The binder covers a mostly greasy surface on its target, where phenylalanines from the strands meet aliphatic side chains from the helices, with lysines and an arginine around them. The target is a histone family DNA-binding protein from Pseudomonadota, and the binder is a 71-residue, three-helix minibinder. Every structure and every verdict on binding here is computed from predicted interfaces, not measured at the bench.

Target sequence: MNKSDLAKAVAEKTGLSRAQAGEAVDSAIEAIVGSVKGNDSVQIAGFGTFYAKHREAREVRNPRTGETMMSKARTQAAFRPAAALKDI
Starting binder, the first template: SSSSEKARKEFVKEFRKVFEKAKEKGNEELAEKALVLYVIIEDVAEKLGIPEELYKGGIEQLKLIDEALNQ

Co-folded model of the target and the binder:
Amino acid sequence: MNKSDLAKAVAEKTGLSRAQAGEAVDSAIEAIVGSVKGNDSVQIAGFGTFYAKHREAREVRNPRTGETMMSKARTQAAFRPAAALKDI
Amino acid sequence: SSSSEKARKEFVKEFRKVFEKAKEKGNEELAEKALVLYVIIEDVAEKLGIPEELYKGGIEQLKLIDEALNQ
């Protein structure tokens, strides 16, 4: 399963050519990627939300040795499902 | 990382299960929702460095679709 399969489904539902549907799919994906990189979110009703999840550096303990160490601060792309079953 | 790859493998496995179940039940709407989710999550994840949290969220959505198929 790949973007070609999605583009085919989009073309069938919309009457667009496969090429036009493919460009639309690519543009939507690039918009999601760009938004998350910019620390913004993309909420799609009935589908879910893409967002940037920030994790701060914090003190943690190695459970095997008991030694204290620092985790790294990081930002990670994440996806949150639609809130209720009726939204899918 | 190995945890991200594990999450990706679980996501692909869950997608296959849910998509085939929807097709067997003749539920075209939920089959399409699963397919759209799978393709978008995979491609976004590839472009963003295969983030574990993206796949975990995708798995949660697939489980909601699976629950809907049981009704």

On the target, Phe47, Phe50 and Phe79 form the aromatic center, flanked by Leu6, Ile29, Ile32, Val33 and Val36. Pro81, Leu85 and Ile88 extend the nonpolar surface, while Lys3, Lys13, Lys53 and Arg55 offer positive charge. The binder's helix 2 supplies most of the contacts, helix 3 adds a second face, and helix 1 reaches the target's Met1. Each candidate below is compared with the template of the moment, which changes only when a candidate is predicted to beat it.

Q: Would swapping the template for the L35M, L48A, A68L variant improve the predicted binding? The first two mutations are on helix 2, the third on helix 3.

A: No, a setback is predicted, and the template stays. In the template, Leu35 touches the target's Met1, Leu48 rests against Val33, Val36, Lys37 and Ala77, and Ala68 only grazes Ile88. The candidate has no reliable modelled pose, so its new contacts are unknown. Alanine is much smaller than leucine and probably fills the site around Val33 and Val36 less well, but the three mutations cannot be separated here.

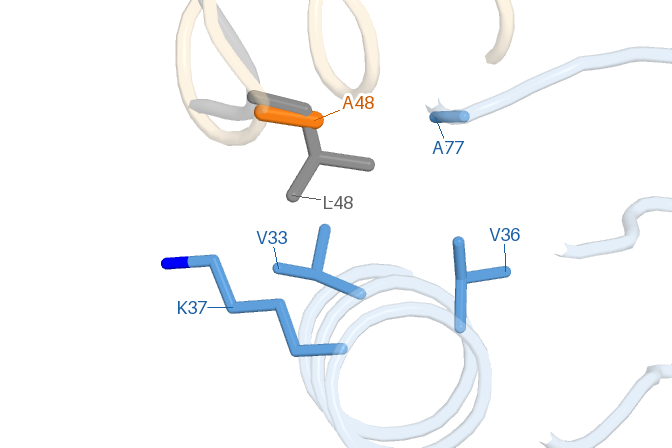
L48A beside the target's Val33, Val36, Lys37 and Ala77, with the old side chain in gray, the new one in orange and the target's residues in blue. Dashes in these pictures mark polar contacts in a single prediction; the discussion ignores those that don't recur across predictions.

Q: Is binding gained or reduced with L37F, on helix 2, and E52H, at the start of helix 3?

A: Neither; it is predicted to be about unchanged, and the template stays. Leu37 lies against the target's Phe47 and Phe79, and Phe37 keeps both contacts. Glu52 has only a marginal contact with Gln76, which His52 does not hold. A few neighboring contacts also thin out: Val36 with Phe47, and Pro51 and Glu53 with Gln76. Phenylalanine is nonpolar like leucine, which probably explains why it is tolerated between two aromatic residues.

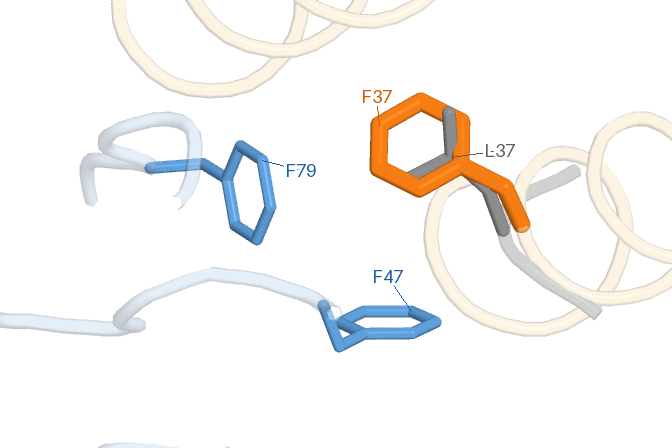
L37F beside the target's Phe47 and Phe79.

Q: Consider V36Q, on helix 2, with A68Q, on helix 3. Does the pair raise, lower or preserve binding to the target?

A: Lowers it, by a wide margin in the prediction, so the template stays. Val36 sits against the target's Leu6 and Phe47, while Ala68 is at the edge, near Ile88. No dependable pose exists for the candidate. Glutamine is polar, and placing it between Leu6 and Phe47 is a likely cost, though A68Q may share the blame.

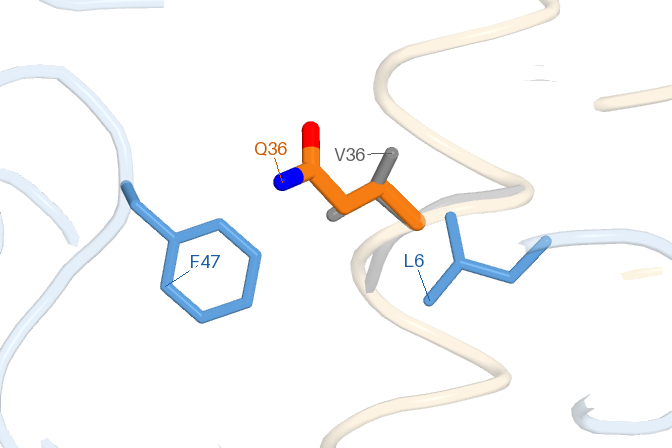
V36Q, laid onto the earlier design's pose, beside the target's Leu6 and Phe47.

Q: Would swapping the template for the K33A variant, a single mutation on helix 2, improve the predicted binding?

A: No, it is a predicted setback, and the template stays. Lys33 lies along Ile88, near the target's C-terminus. Ala33 makes no lasting contact with the target. Because this mutation stands alone, the loss belongs to it, and the likely reason is size: alanine is too short to replace the long lysine side chain.

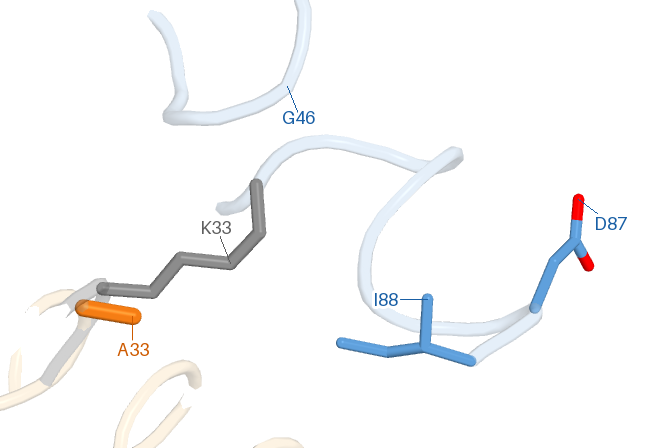
K33A beside the target's Gly46, Asp87 and Ile88.

Q: Is binding gained or reduced with G57F, a single mutation on helix 3?

A: Reduced, and strongly, according to the prediction; the template stays. Gly57 has no side chain and comes only marginally close to the target's Phe79 and Pro81. The candidate's pose is too uncertain to read contacts from. A phenylalanine ring is far larger than glycine's lone hydrogen, so the likeliest explanation is lack of room, even though the neighboring target residues are nonpolar.

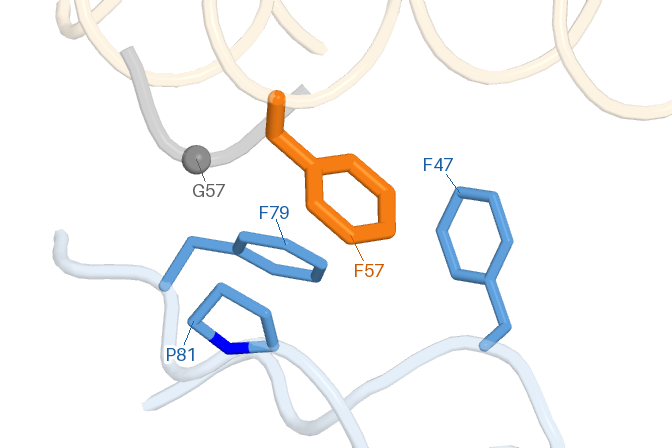
G57F beside the target's Phe47, Phe79 and Pro81.

Q: Consider K47E, on helix 2, with L54V and I65T, both on helix 3. Do they raise, lower or preserve binding to the target?

A: They lower it, and the predicted drop is large; the template stays. Lys47 touches the target's Glu30 and Val33 but also lies near Lys3, a like charge. Leu54 fills a site lined by Phe50, Ala78 and Phe79, and Ile65 is marginal, near Ile88. A glutamate at 47 would ease the repulsion from Lys3 but face Glu30 instead. With no trustworthy pose and three mutations at once, the cause stays open.

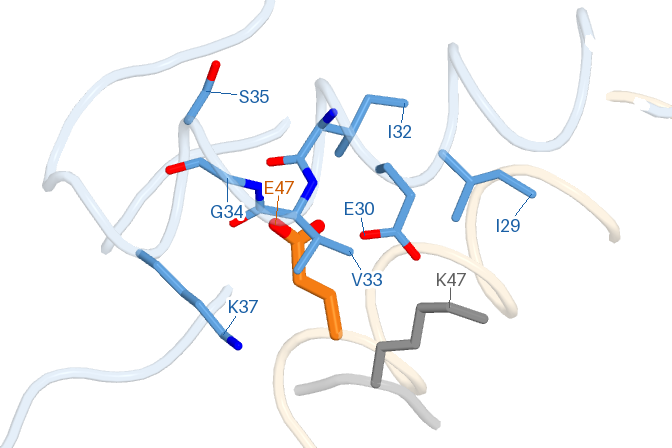
K47E, laid onto the earlier design's pose, beside the target's Ile29, Glu30, Ile32, Val33, Gly34, Ser35 and Lys37.

Q: Would swapping the template for the L54F, E60L variant, with both mutations on helix 3, improve the predicted binding?

A: No, a setback is predicted, and the template stays. Leu54 sits against the target's Phe50, Ala78 and Phe79, and Glu60 rests on Pro81. The candidate's contacts cannot be read with confidence. Phenylalanine is bulkier than leucine and may not fit the site Leu54 occupies, but E60L could equally be responsible.

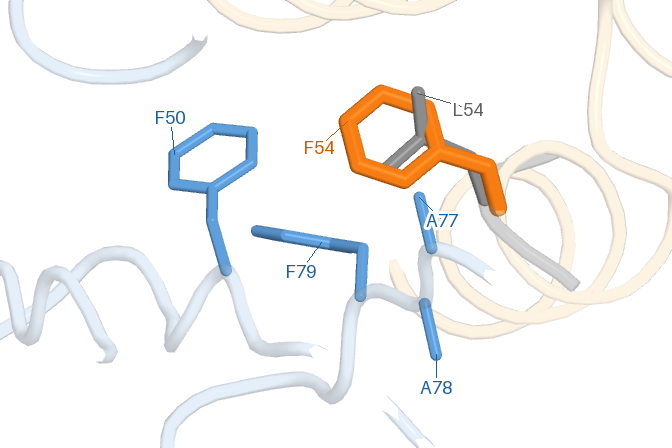
L54F beside the target's Phe50, Ala77, Ala78 and Phe79.

Q: Is binding gained or reduced with A68L alone, near the end of helix 3?

A: Neither; the prediction is about level, and the template stays. Ala68 hardly meets the target's Ile88, whereas Leu68 settles against it. The larger nonpolar side chain gains a contact, yet the computed binding does not follow. One more contact at this edge is apparently worth little.

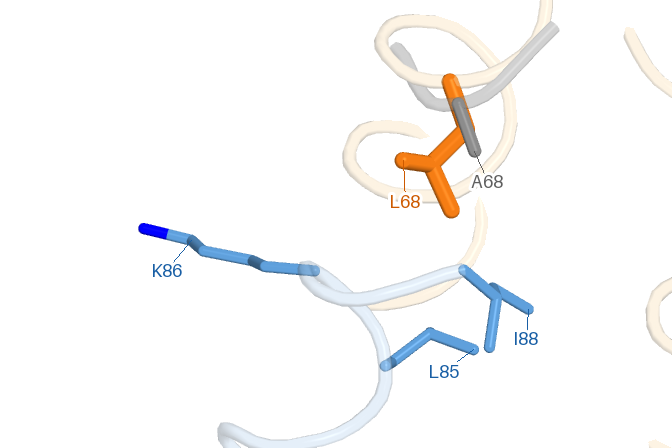
A68L beside the target's Leu85, Lys86 and Ile88.

Q: Consider F19Y, on helix 1, with E53L, on helix 3. Does the pair raise, lower or preserve binding to the target?

A: Raises it, in the prediction, and both mutations enter the template. Tyr19 keeps the contact Phe19 had with the target's Met1. Glu53 had salt bridges to Lys53 and Arg55; Leu53 gives these up and keeps its contacts with Gln76 and Ala78. Pro51 also loses Gln76. On paper this looks like a loss, so the contacts do not explain the gain, and neither mutation can claim it.

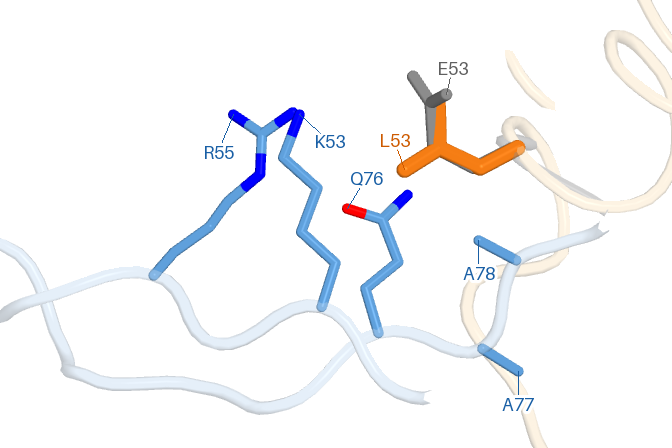
E53L beside the target's Lys53, Arg55, Gln76, Ala77 and Ala78.

Q: Would swapping the template for the Q61F variant, a single mutation on helix 3, improve the predicted binding?

A: Yes, an improvement is predicted, and Phe61 joins the template. The side chain of Gln61 hydrogen-bonds to the backbone of the target's Phe47 and touches Pro81. Phe61 drops that bond but reaches Phe47, Phe79, Pro81 and Leu85, while nearby Leu54 lets go of Phe79. A large aromatic side chain probably suits this nonpolar surface better than a polar one.

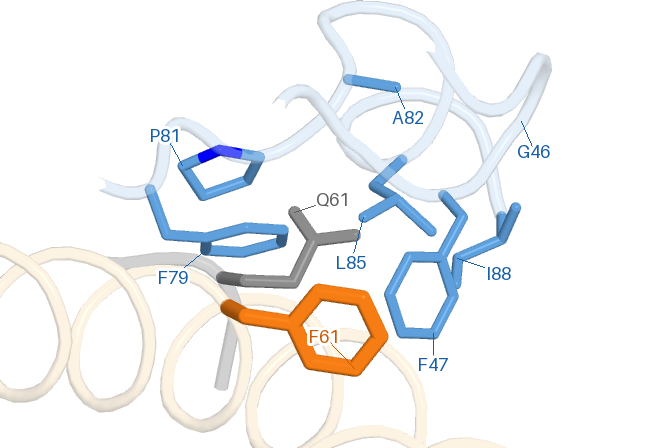
Q61F beside the target's Gly46, Phe47, Phe79, Pro81, Ala82, Leu85 and Ile88.

Q: Is binding gained or reduced with D43E, on helix 2, P51S, in the loop that follows, and L53D, on helix 3?

A: Gained, by prediction, and all three mutations are carried forward. Glu43 still touches the target's Lys3 and Ile29, but without the salt bridge Asp43 made to Lys3. Ser51 hydrogen-bonds through its side chain to the backbone of Ala77, where Pro51 had no steady contact. Asp53 forms a salt bridge with Lys53, an expected match of opposite charges, and gives up Gln76. Elsewhere Ile40 gains Ile32, while Val44 loses Ile32 and Val33. Which mutation matters most is unresolved.

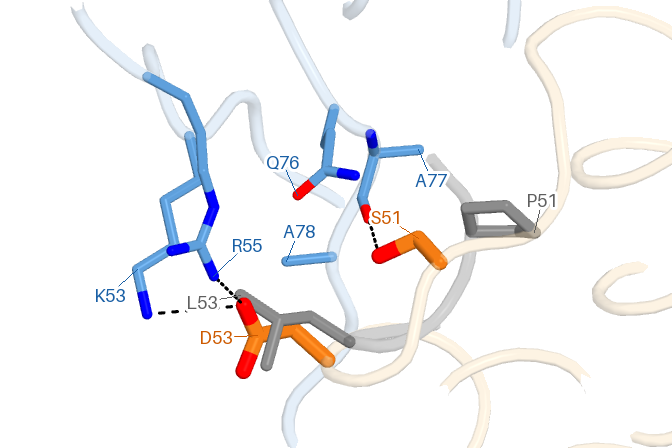
L53D and P51S beside the target's Lys53, Arg55, Gln76, Ala77 and Ala78.

Q: Consider E43Q, on helix 2, with E60K, on helix 3. Does the pair raise, lower or preserve binding to the target?

A: Preserves it, more or less, in the prediction, and the template stays. Gln43 holds the same target residues as Glu43, Lys3 and Ile29, and Lys60 still rests on Pro81 as Glu60 does. Binder residue Lys47 picks up Ile29. With the contacts intact, the negative charges at 43 and 60 are probably not essential, unless two opposite effects are canceling.

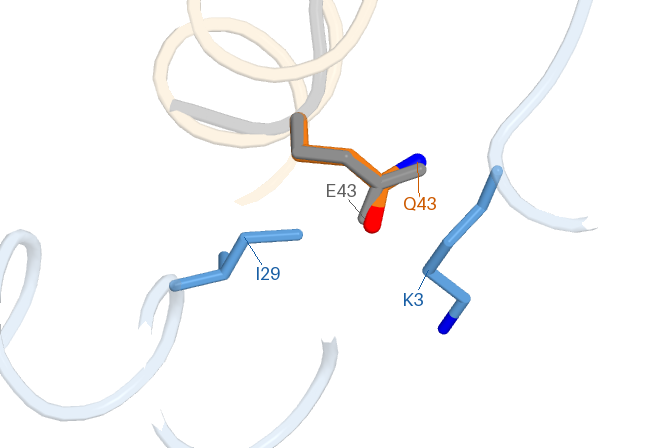
E43Q beside the target's Lys3 and Ile29.

Q: Would swapping the template for the L35Y, Y38F, G58A variant improve the predicted binding? The first two mutations are on helix 2, the third on helix 3.

A: No, it is a lateral change as far as the prediction can tell, and the template stays. Tyr35 keeps the target's Met1 and adds Leu6, while Phe38 loosens its hold on Met1. Ala58, like Gly58, comes only marginally near Phe79. Elsewhere Glu43 gains a salt bridge with Lys3, but Glu32 loses its packing against Lys13 and Ile40 loses Ile32. These gains and losses may roughly offset each other.

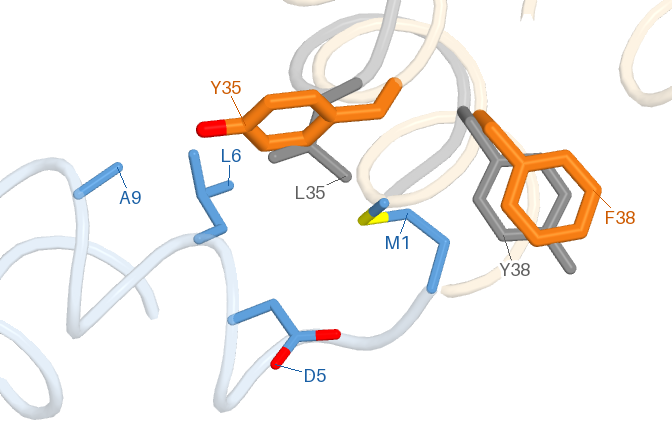
L35Y and Y38F beside the target's Met1, Asp5, Leu6 and Ala9.

Q: Is binding gained or reduced with E32D and I40L, on helix 2, and L64Y, on helix 3?

A: Gained, in the prediction, and the template takes on all three. Asp32 keeps the salt bridge to the target's Lys13, though it reaches less of that side chain. Leu40 retains Ile32 and Phe50 and adds Phe47. Tyr64 touches the same residues as Leu64: Pro81, Leu85 and Lys86. Val44 also gains Phe50. The added nonpolar contact around Phe47 and Phe50 may help, but the mutations were not tested separately.

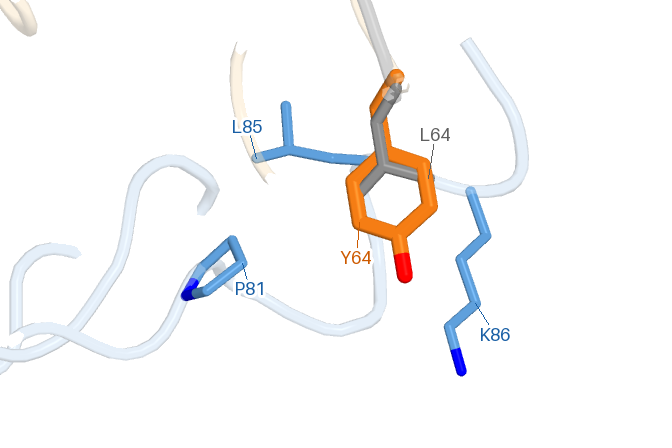
L64Y beside the target's Pro81, Leu85 and Lys86.

Q: Consider E43F, a single mutation on helix 2. Does it raise, lower or preserve binding to the target?

A: Lowers it, according to the prediction, and the template stays. Phe43 touches the same target residues as Glu43, Lys3 and Ile29. Around it, Leu35 gains Asp5 and Val39 loses Asn2. Since the direct contacts match, the difference probably lies in their character: a nonpolar ring suits the charged Lys3 less well than a polar side chain does.

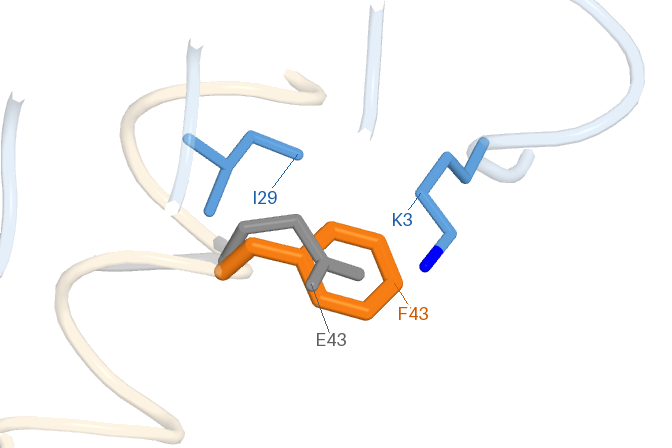
E43F beside the target's Lys3 and Ile29.

Q: Would swapping the template for the Y19V, I41L, E43I variant improve the predicted binding? The first mutation is on helix 1, the others on helix 2.

A: No, a severe setback is predicted, and the template stays. Val19 loses the target's Met1, probably because it is much smaller than tyrosine. Leu41 keeps Phe50 and Phe79, and Ile43 keeps Lys3 and Ile29. Nearby, Val39 loses Lys3 and Leu40 loses Ile32. The damage cannot be assigned to one mutation.

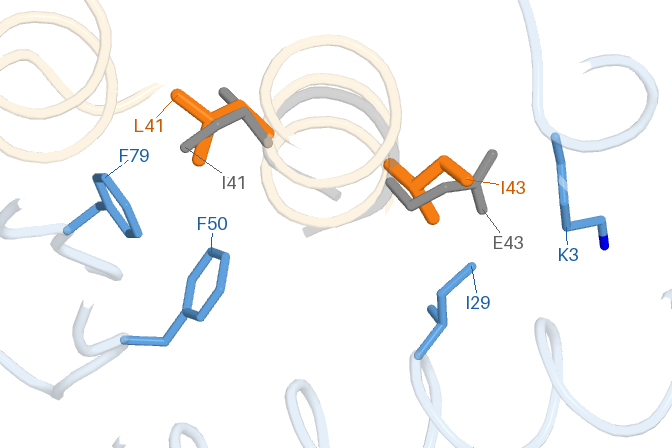
I41L and E43I beside the target's Lys3, Ile29, Phe50 and Phe79.

Q: Is binding gained or reduced with L54M, E60D and F61K, all on helix 3?

A: Reduced, by prediction, and the template stays. Met54 holds the same target residues as Leu54: Phe50, Ala77 and Ala78. Asp60 nearly loses Pro81. Lys61 hydrogen-bonds through its side chain to the backbone of Gly46 and Phe47, but gives up Phe79 and Leu85, and Tyr64 trades Leu85 and Lys86 for Ala83. Replacing an aromatic ring with a charged chain on this nonpolar surface is a plausible cause, though not an isolated one.

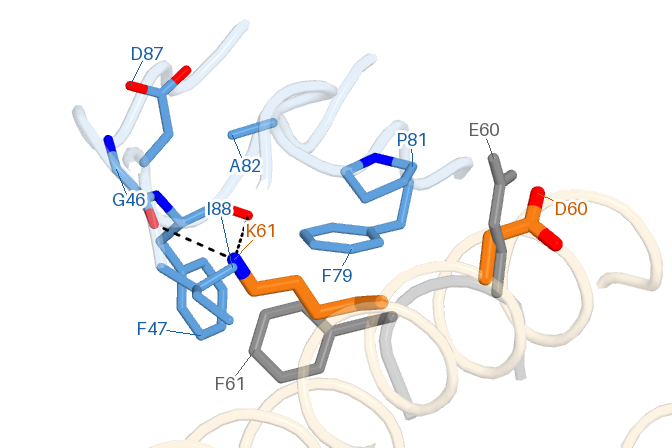
F61K and E60D beside the target's Gly46, Phe47, Phe79, Pro81, Ala82, Asp87 and Ile88.

Q: Consider G58M, a single mutation on helix 3. Does it raise, lower or preserve binding to the target?

A: Lowers it, with a large predicted drop, and the template stays. Gly58 hardly meets the target, while Met58 lies against Phe79 and Pro81. Other contacts appear too, including Leu37 with Leu85, but Leu40 and Phe61 lose Phe47, and Glu60 loses Pro81. The bulk of methionine probably disturbs neighbors that were already well placed.

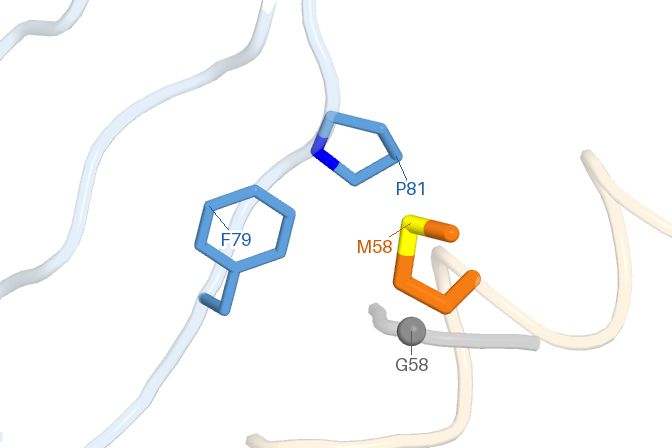
G58M beside the target's Phe79 and Pro81.

The best design overall is therefore the template that took on E32D, I40L and L64Y. Relative to the start it carries F19Y, E32D, I40L, D43E, P51S, E53D, Q61F and L64Y, and its predicted binding is far better.

Best binder: SSSSEKARKEFVKEFRKVYEKAKEKGNEELADKALVLYVLIEEVAEKLGISEDLYKGGIEFLKYIDEALNQ

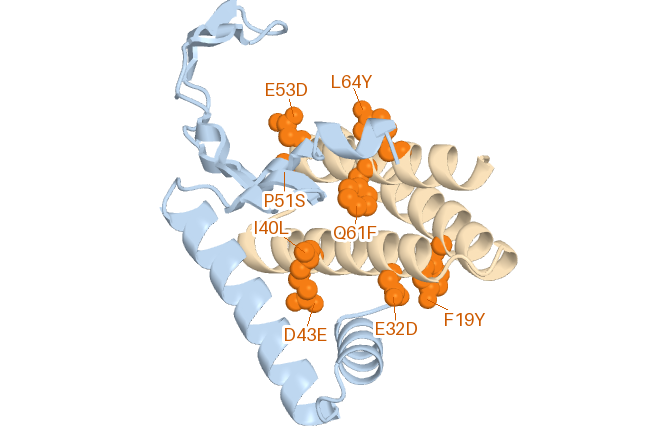
The whole final complex, with the target in pale blue, the binder in pale orange and the side chains that differ from the start as orange spheres.

What does this target want from a binder? The predictions favor a nonpolar helix 2 face, with Val36, Leu37, Leu40, Ile41, Val44 and Leu48 set against the target's phenylalanines and aliphatic residues. Polar Gln36 and small Ala48 both appear in losing candidates, though never alone. On helix 3, the clearest preference is for an aromatic residue at 61, where Phe61 gains on its own. Leu54 is best left in place for now: valine, phenylalanine and methionine all occur in losing groups, but none was isolated.

Around this core, the predictions favor side chains matched to their neighbors. Lys33 should keep its length. Position 43 accepts Asp, Glu or Gln beside Lys3, while Phe43 alone costs binding and Ile43 sits in a losing group. An acid at 32 can pair with Lys13, and one at 53 with Lys53, although the gain seen with Leu53 shows that the latter pairing is not indispensable. Ser51 offers a useful hydrogen bond, its separate value unknown.

Above all, the predictions warn against bulk at Gly57 and Gly58, where Phe57 and Met58 each bring a large loss alone. Alanine at 58 appears only in a neutral group. More contact is not automatically better: Leu68 gains a neighbor without gaining predicted binding, and Met58 gains two and loses much.